Mutations in a minibinder against a Planctomycetota ferredoxin

The target is the ferredoxin component of the naphthalene 1,2-dioxygenase/salicylate 5-hydroxylase system from Planctomycetota.

Target sequence: MGEWVEVATVGECPPGTLLEAVVGESIVVVANVDGEFYALDGICAHQGGPLASGDLAGCTLTCPWHGWQYDIRTGRQLLSESICQTVYRARESGGTIQIEIPAPS

Starting minibinder sequence: DEEEELEAIELQLEYIRRFLREHPKDFPEDVLRKLRKIHRIMVRVAREGSEERRERLIRLFRKMVRYLKRNAKTKAVKRLYLRVKLYFERELQ

Co-folded model of the target and the binder:
């Protein structure tokens, strides 16, 4: 049902780094945490900051505009009980990073 | 909060300014010129503080989104288009 889209080679996102990808009609931030790939909505819930231009420290993603911090694995804002970036499924396959475009609801 | 919204708009306008400055080769010259013109008008409206400022900025963002959509032929321009579109839809609509 959902479609997997290749967004980069594994080498383009070394461990501890972020990249920005366009997936369908969405901007996605991709993170490599110790060889595991995660993906979130790349537009910060706080007024649209560019998460892929931020900092990744372990599993903590920090937005470059106002310093909001998110758990890259879950999308949850670290100081909020309710604020959560949309999570996308990410995988490595054949040397590429792939992101799933969810089926339209 | 109107103050917070204006700050966010100014951040978006600065992002757009830097993008157009740093990626001129990703646009045909006429497209780049038009985008820079729209952007300059947006900055002027944001600074002037009129009663109609927010409504004028909404109309200008909508114009920018439509123009970027029509001209999103490269990956870079598509990224700018999506960023501006998503901000507009999520925060100003």
């Amino acid at each position: 049902m959902g479609e997997w889209v290749e967004v980069a080679t594994v080498g383009e996102c070394p461990p501890g780094t972020l990249l920005e990808a366009v997936v369908g009609e969405s901007i996605v931030v991709v993170a490599n945490v110790d060889g595991e790939f995660y993906a979130l909505d790349g537009i910060c819930a706080h007024q649209g900051g560019p998460l892929a231009s931020g900092d990744l420290a372990g599993c903590t993603l920090t937005c470059p505009w106002h310093g909001w911090q998110y758990d890259i694995r879950t999308g949850r804002q670290l100081l909020s009980e309710s604020i959560c970036q949309t999570v996308y499924r990410a995988r490595e396959s054949g040397g590429t990073i792939q992101i799933e475009i969810p089926a339209p609801s | 909060d109107e103050e917070e919204e204006l700050e966010a708009i100014e951040l978006q306008l600065e992002y757009i300014r830097r993008f157009l400055r740093e990626h001129p080769k990703d646009f045909p010259e006429d497209v780049l010129r038009k985008l820079r013109k729209i952007h300059r008008i947006m900055v002027r409206v944001a600074r002037e503080g009129s009663e109609e400022r927010r409504e004028r900025l909404i109309r200008l963002f909508r114009k920018m989104v439509r123009y970027l959509k029509r001209n999103a032929k490269t990956k870079a321009v598509k990224r700018l288009y999506l960023r501006v579109k998503l901000y507009f839809e999520r925060e100003l609509q």

All structures and changes in binding described here are computational predictions, not measurements.

1. The first candidate, Glu4→Arg/Leu82→Val/Arg90→Tyr, greatly underperforms the starting design in silico. Originally, Leu82 on binder helix 4 rests against target Val22, Glu25 and Ile27, Arg90 forms a salt bridge with target Asp41, and Glu4 on helix 1 only grazes the site. The mutant cannot be placed reliably, so damage from a shorter hydrophobic side chain or a lost charge pair is only an inference. The starting design remains the current lead.

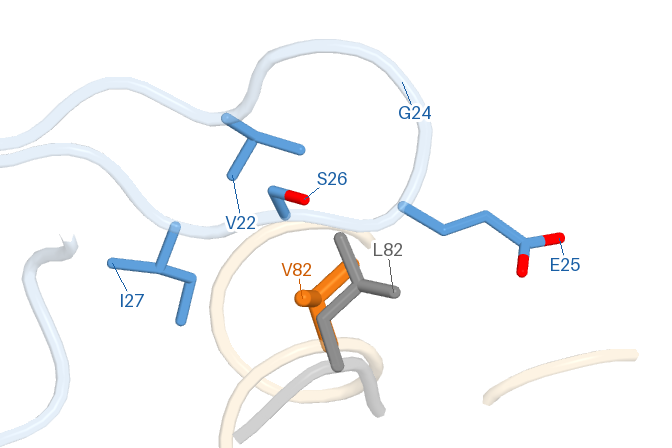
Leu82→Val beside target Val22, Glu25 and Ile27, with the old side chain gray, the new one orange and target residues blue. Each close-up shows one of several predicted models, with close polar atoms joined by dashes; the text counts only contacts that most of the models share.

2. With Glu10→Arg/Gln12→Ser/Lys34→Glu, predicted affinity decreases. Of these positions, only 12, on helix 1, engages the target: glutamine hydrogen-bonds to the backbone of target Gln47 and lies against target Trp65. Serine, probably too short, loses the bond and merely brushes the tryptophan. Binder Tyr15 and Tyr87 also lose their packing against target Trp65 and Gln47, respectively.

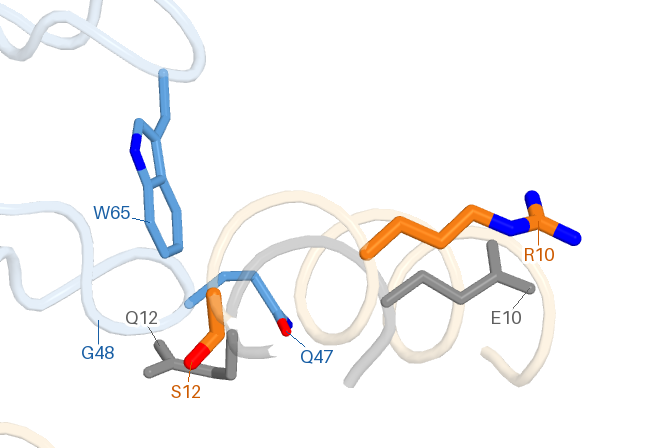
Gln12→Ser and Glu10→Arg, shown with target Gln47, Gly48 and Trp65.

3. Glu4→Gln/Lys85→Arg/Arg90→Glu is predicted to be severely damaging, and no dependable complex emerges. Binder Glu4 and Lys85 are peripheral in the current lead, which points suspicion at the charge reversal at 90. A glutamate there could repel target Asp41, the arginine's partner.

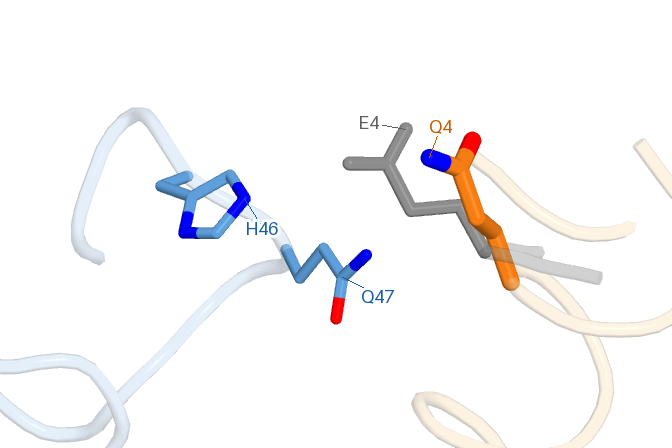
Glu4→Gln near target His46 and Gln47.

4. For Gln12→Arg/Leu86→Phe/Tyr87→Phe, predicted affinity increases greatly, and this candidate becomes the current lead. Arg12 keeps the glutamine's contacts and adds a hydrogen bond to the side chain of target Gln47. On helix 4, Phe86 extends the leucine's packing on target Ile43 to Gln47 and Gly48, while Phe87, lacking the hydroxyl, shifts from target Gln47 to Gly48 and Trp65. Flat rings plausibly suit the backbone exposed at a glycine, although no mutation can be credited alone. Nearby, binder Lys78 gains a backbone hydrogen bond to target Gly24 and a salt bridge to target Glu25, Leu82 trades target Val22 for Ser26, and Arg90 releases target Asp41.

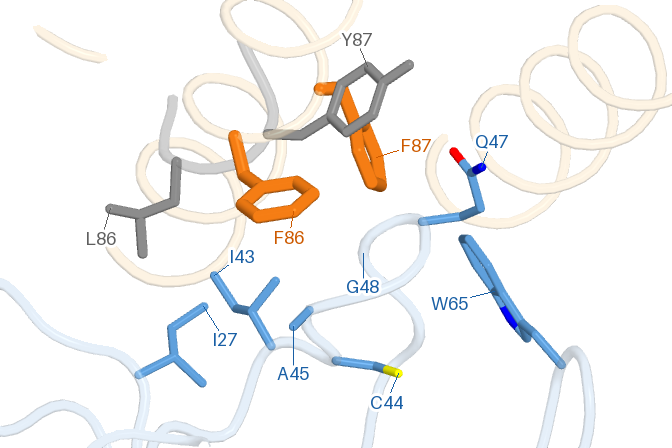
Leu86→Phe and Tyr87→Phe with target Ile43, Gln47, Gly48 and Trp65.

5. Arg12→Gln/Gly49→Pro/Glu51→Ala/Phe86→Tyr underperforms the current lead in silico by a wide margin. The restored Gln12 makes no hydrogen bond to target Gln47 and scarcely reaches target Trp65. Tyr86 keeps target Ile43 and bonds to the backbone of target Glu25, but leaves Gln47 and Gly48; satisfying its hydroxyl may pull the ring aside. Binder loop positions 49 and 51 make no lasting target contact, though proline could strain that loop.

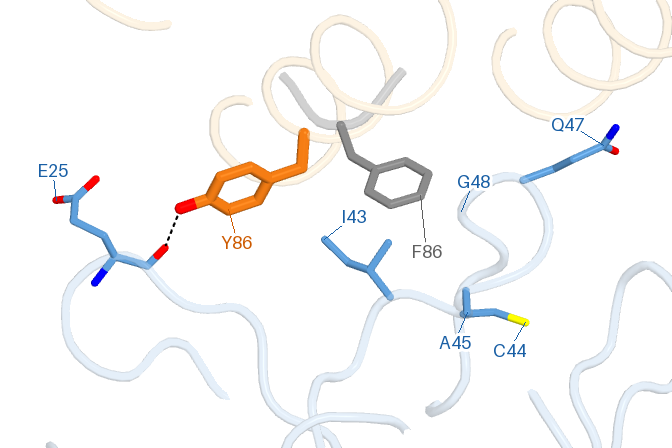
Phe86→Tyr among target Glu25, Ile43, Gln47 and Gly48.

6. Glu7→Asp/Leu11→Glu/Lys78→Asp/Phe86→Asn brings a large decrease in predicted affinity. Asp78 gives up the lysine's bonds to target Gly24 and Glu25 and puts negative charge near an acidic residue. The small, polar Asn86 retains only target Ile43, and Phe87 slips off target Gly48. Glu11 still meets target Trp65, though a carboxylate is probably a poorer partner for the ring than leucine. Position 7 stays marginal.

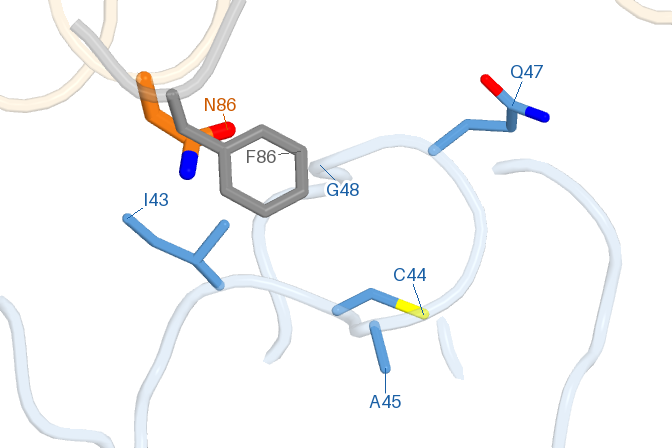
Phe86→Asn facing target Ile43, Gln47 and Gly48.

7. The combination Leu11→Glu/Leu82→Ile/Arg83→Ser/Arg90→Met is predicted to be highly damaging, leaving the binding mode uncertain. In the current lead, Arg83 on helix 4 pairs with target Glu20, lies against target Ile27 and Pro50, and hydrogen-bonds to the target backbone at Gly48 and Gly49. Serine has neither the reach nor the charge for that role. Nor could methionine reproduce Arg90's bonds to the backbone of target Ala45 and His46.

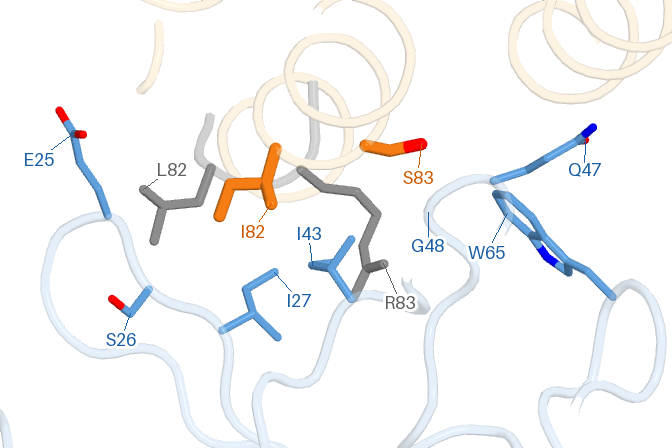
Leu82→Ile and Arg83→Ser with target Glu25, Ser26, Ile27 and Gly48.

8. In silico, Lys75→Tyr/Leu82→Lys/Arg83→Ile/Phe87→Ile underperforms heavily. Without a trustworthy complex, only the old contacts offer clues. The isoleucines remove Arg83's polar bonding and Phe87's aromatic face, while Lys82 introduces charge where leucine covers target Ile27. Binder Lys75 has little contact to lose.

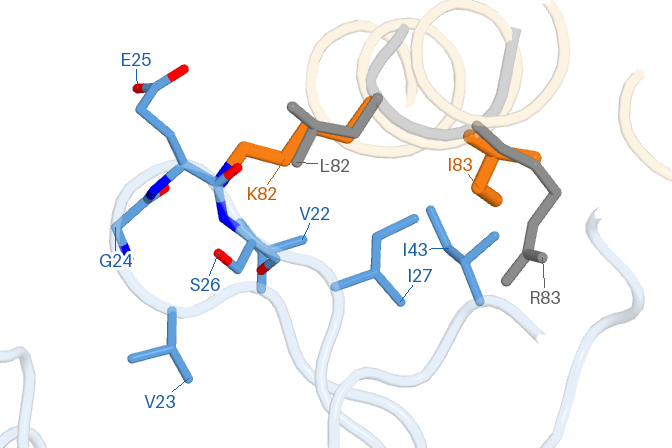
Arg83→Ile and Leu82→Lys, overlaid on the current lead's pose, near target Val22, Glu25 and Ile27.

9. When Leu11→Trp/Arg12→Ile/Tyr81→Phe/Phe87→Gln is introduced, predicted affinity decreases sharply and the binder finds no convincing position. Binder Leu11, Arg12 and Phe87 all surround target Trp65 in the current lead, whereas Tyr81 is peripheral. Added bulk at 11, lost hydrogen bonding at 12 and a polar group at 87 may together disrupt this cluster.

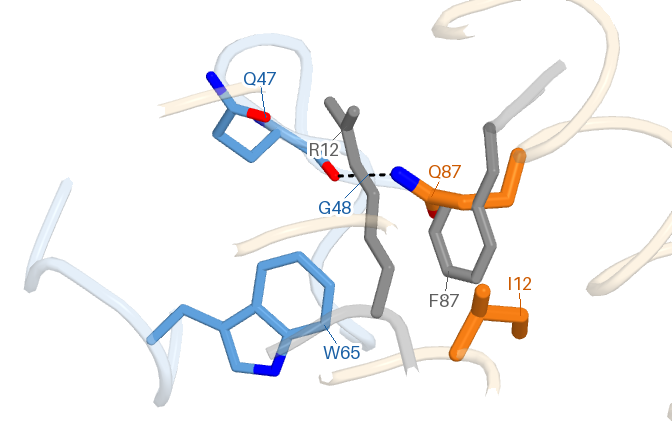
Phe87→Gln and Arg12→Ile around target Gln47, Gly48 and Trp65.

10. Ile9→Val/Pro24→Ala/Glu55→Arg/Glu91→Gln outperforms the current lead in silico and takes its place. None of these residues, spread over helices 1, 3 and 4, contacts the target consistently before or after mutation, so contacts do not explain the gain. Replacing a helical proline could steady the fold, and a more positive binder might suit the acidic target, but neither idea is tested separately.

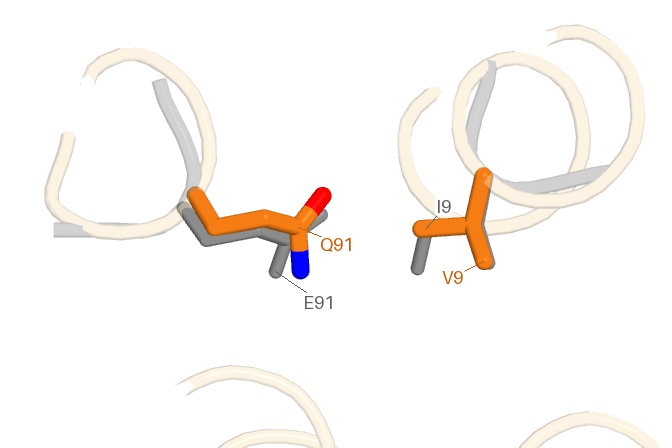
Ile9→Val and Glu91→Gln, with no target residue close enough to draw.

11. Leu11→Asn/Lys78→Thr/Arg79→Lys/Arg83→Tyr is predicted to be damaging. Lys79 preserves the salt bridge to target Glu20, and Asn11 still touches target Trp65. Tyr83 packs against target Ile27, Ile43 and Pro50, but exchanges the arginine's salt bridge to Glu20 for a hydrogen bond and forfeits its backbone bonds. Thr78 loses target Gly24 and Glu25, and Arg12 its bond to the side chain of target Gln47. A thinner polar network is the likely cost.

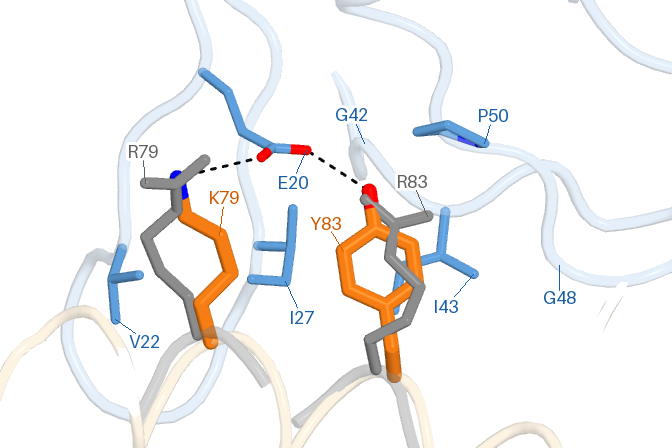
Arg83→Tyr and Arg79→Lys beside target Glu20, Ile27 and Pro50.

12. With Ala8→Val/Leu11→Phe/Leu82→Phe, predicted affinity decreases steeply. Val8 meets target Gln47 as alanine does, and Phe11 reaches target His66 as well as Trp65. Phe82, however, loses target Ser26, and Lys78, a helical turn away, loses its bonds to target Gly24 and Glu25. The larger side chains may prevent the helices from seating as before, despite adding hydrophobic surface.

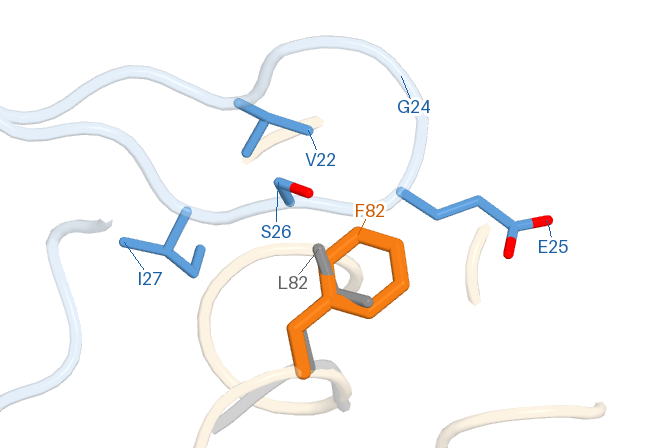
Leu82→Phe alongside target Gly24, Glu25, Ser26 and Ile27.

13. The candidate Arg12→Tyr/Tyr15→Arg/Arg79→Tyr/Leu82→Glu strongly underperforms in silico, with no well-defined complex. On helix 1 it removes the arginine that bonds to target Gln47 and the ring that covers target Pro50 and Trp65. On helix 4 it removes a charge partner of target Glu20 and introduces an acid where leucine meets target Glu25. Any of these changes could contribute.

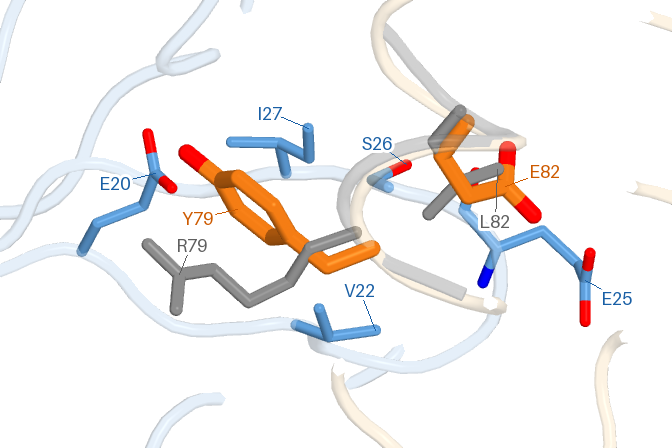
Arg79→Tyr and Leu82→Glu, overlaid on the current lead's pose, with target Glu20, Glu25 and Ile27.

14. Tyr15→Ala/Lys78→Tyr/Arg83→His/Phe87→Ala is predicted to be very damaging, and its placement is unresolved. The alanines strip away rings that flank target Trp65. Tyrosine and the mostly neutral histidine are unlikely to replace the salt bridges to target Glu25 and Glu20, so packing and charge pairing probably suffer together.

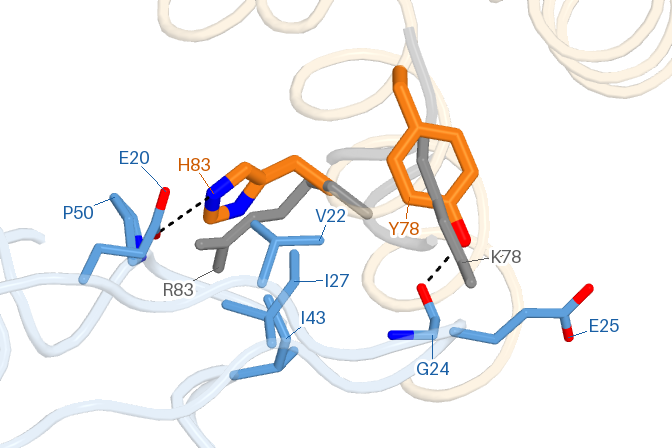
Arg83→His and Lys78→Tyr near target Glu20, Gly24, Glu25 and Pro50.

15. Arg79→Tyr/Leu82→Asn/Arg83→Asn greatly decreases predicted affinity and yields no credible bound arrangement. The arginines that pair with target Glu20 are gone, and a polar amide replaces the leucine over target Ile27. Helix 1 is unchanged, suggesting that its contacts cannot position the binder by themselves.

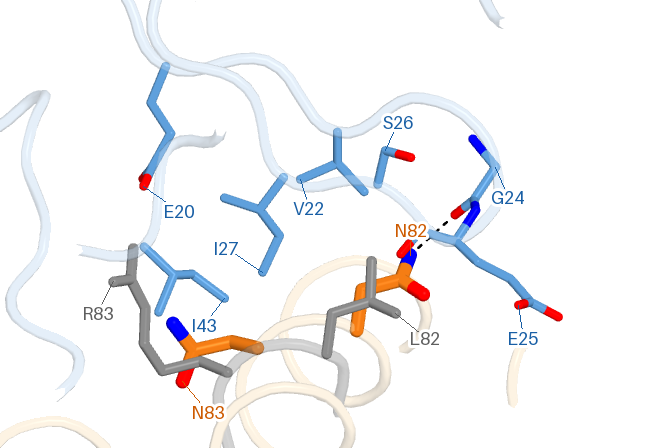
Leu82→Asn and Arg83→Asn with target Glu20, Ser26 and Ile27.

16. Carrying Ala8→Glu/Leu11→Asp/Arg12→Ile/Arg83→Tyr, the binder underperforms severely in silico. Glu8 and Asp11 form new hydrogen bonds to target Gln47 and His66, respectively, but Ile12 keeps only its packing on target Trp65. Tyr83 again lacks the arginine's salt bridge and backbone bonds, and Phe87 comes away from target Gly48 and Trp65. The new bonds apparently cannot offset these losses.

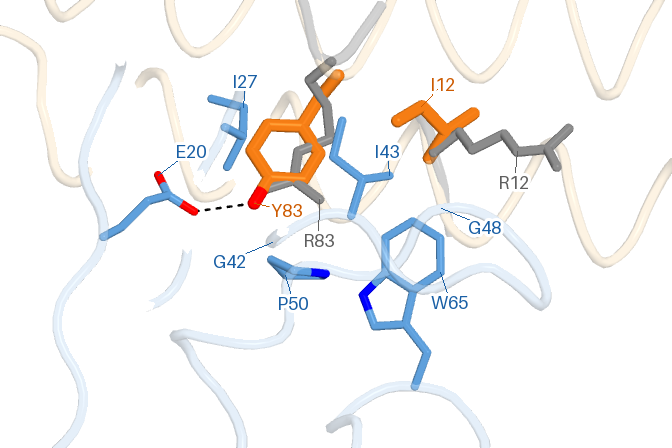
Arg83→Tyr and Arg12→Ile with target Glu20, Gly48, Pro50 and Trp65.

17. Leu82→Met/Phe86→Leu/Arg90→Lys is predicted to be highly damaging, and the complex cannot be modelled with confidence. Each mutation preserves hydrophobicity or charge, so shape may be the issue. Methionine is more flexible than leucine, Leu86 lacks the ring that spans target Ile43 and Gly48, and lysine may not reproduce Arg90's bond to the backbone of target Ala45. The starting design docks with Leu86, so that reversion alone is an incomplete explanation.

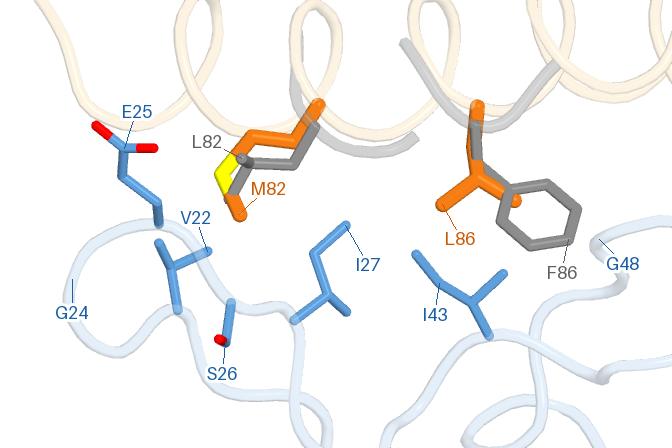
Leu82→Met and Phe86→Leu near target Ser26, Ile27, Ile43 and Gly48.

The best design overall is candidate 10, which combines Gln12→Arg/Leu86→Phe/Tyr87→Phe with Ile9→Val/Pro24→Ala/Glu55→Arg/Glu91→Gln and greatly outperforms the starting design in silico.

Final sequence: DEEEELEAVELRLEYIRRFLREHAKDFPEDVLRKLRKIHRIMVRVAREGSEERRRRLIRLFRKMVRYLKRNAKTKAVKRLYLRVKFFFERQLQ

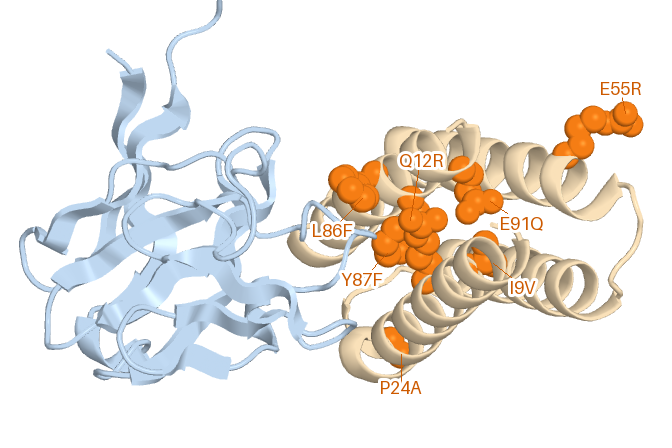
The final complex, with the target pale blue, the binder pale orange and side chains that differ from the start as orange spheres.

Against this target, the predictions favor a hydrophobic patch bordered by long, positive side chains. On binder helix 1, they favor Arg12 bonding to target Gln47, a small Ala8 beside it, and Leu11 and Tyr15 against target Trp65. On helix 4, they favor phenylalanines at 86 and 87 across target Ile43, Gly48 and Trp65, with Leu82 fitted against target Glu25, Ser26 and Ile27. Around these, Lys78 pairs with target Glu25, Arg79 and Arg83 pair with target Glu20, and Arg83 and Arg90 hydrogen-bond to the target backbone.

The predictions disfavor acids at binder positions 11, 78, 82 and 90, loss of the rings at 15, 86 or 87, and extra bulk or new hydrogen bonds that come at the expense of existing contacts. Every candidate that replaces Leu82, Arg83 or Arg90 underperforms in silico, even when the replacement is chemically similar. Because the mutations always come in groups, these preferences for individual positions remain inferences.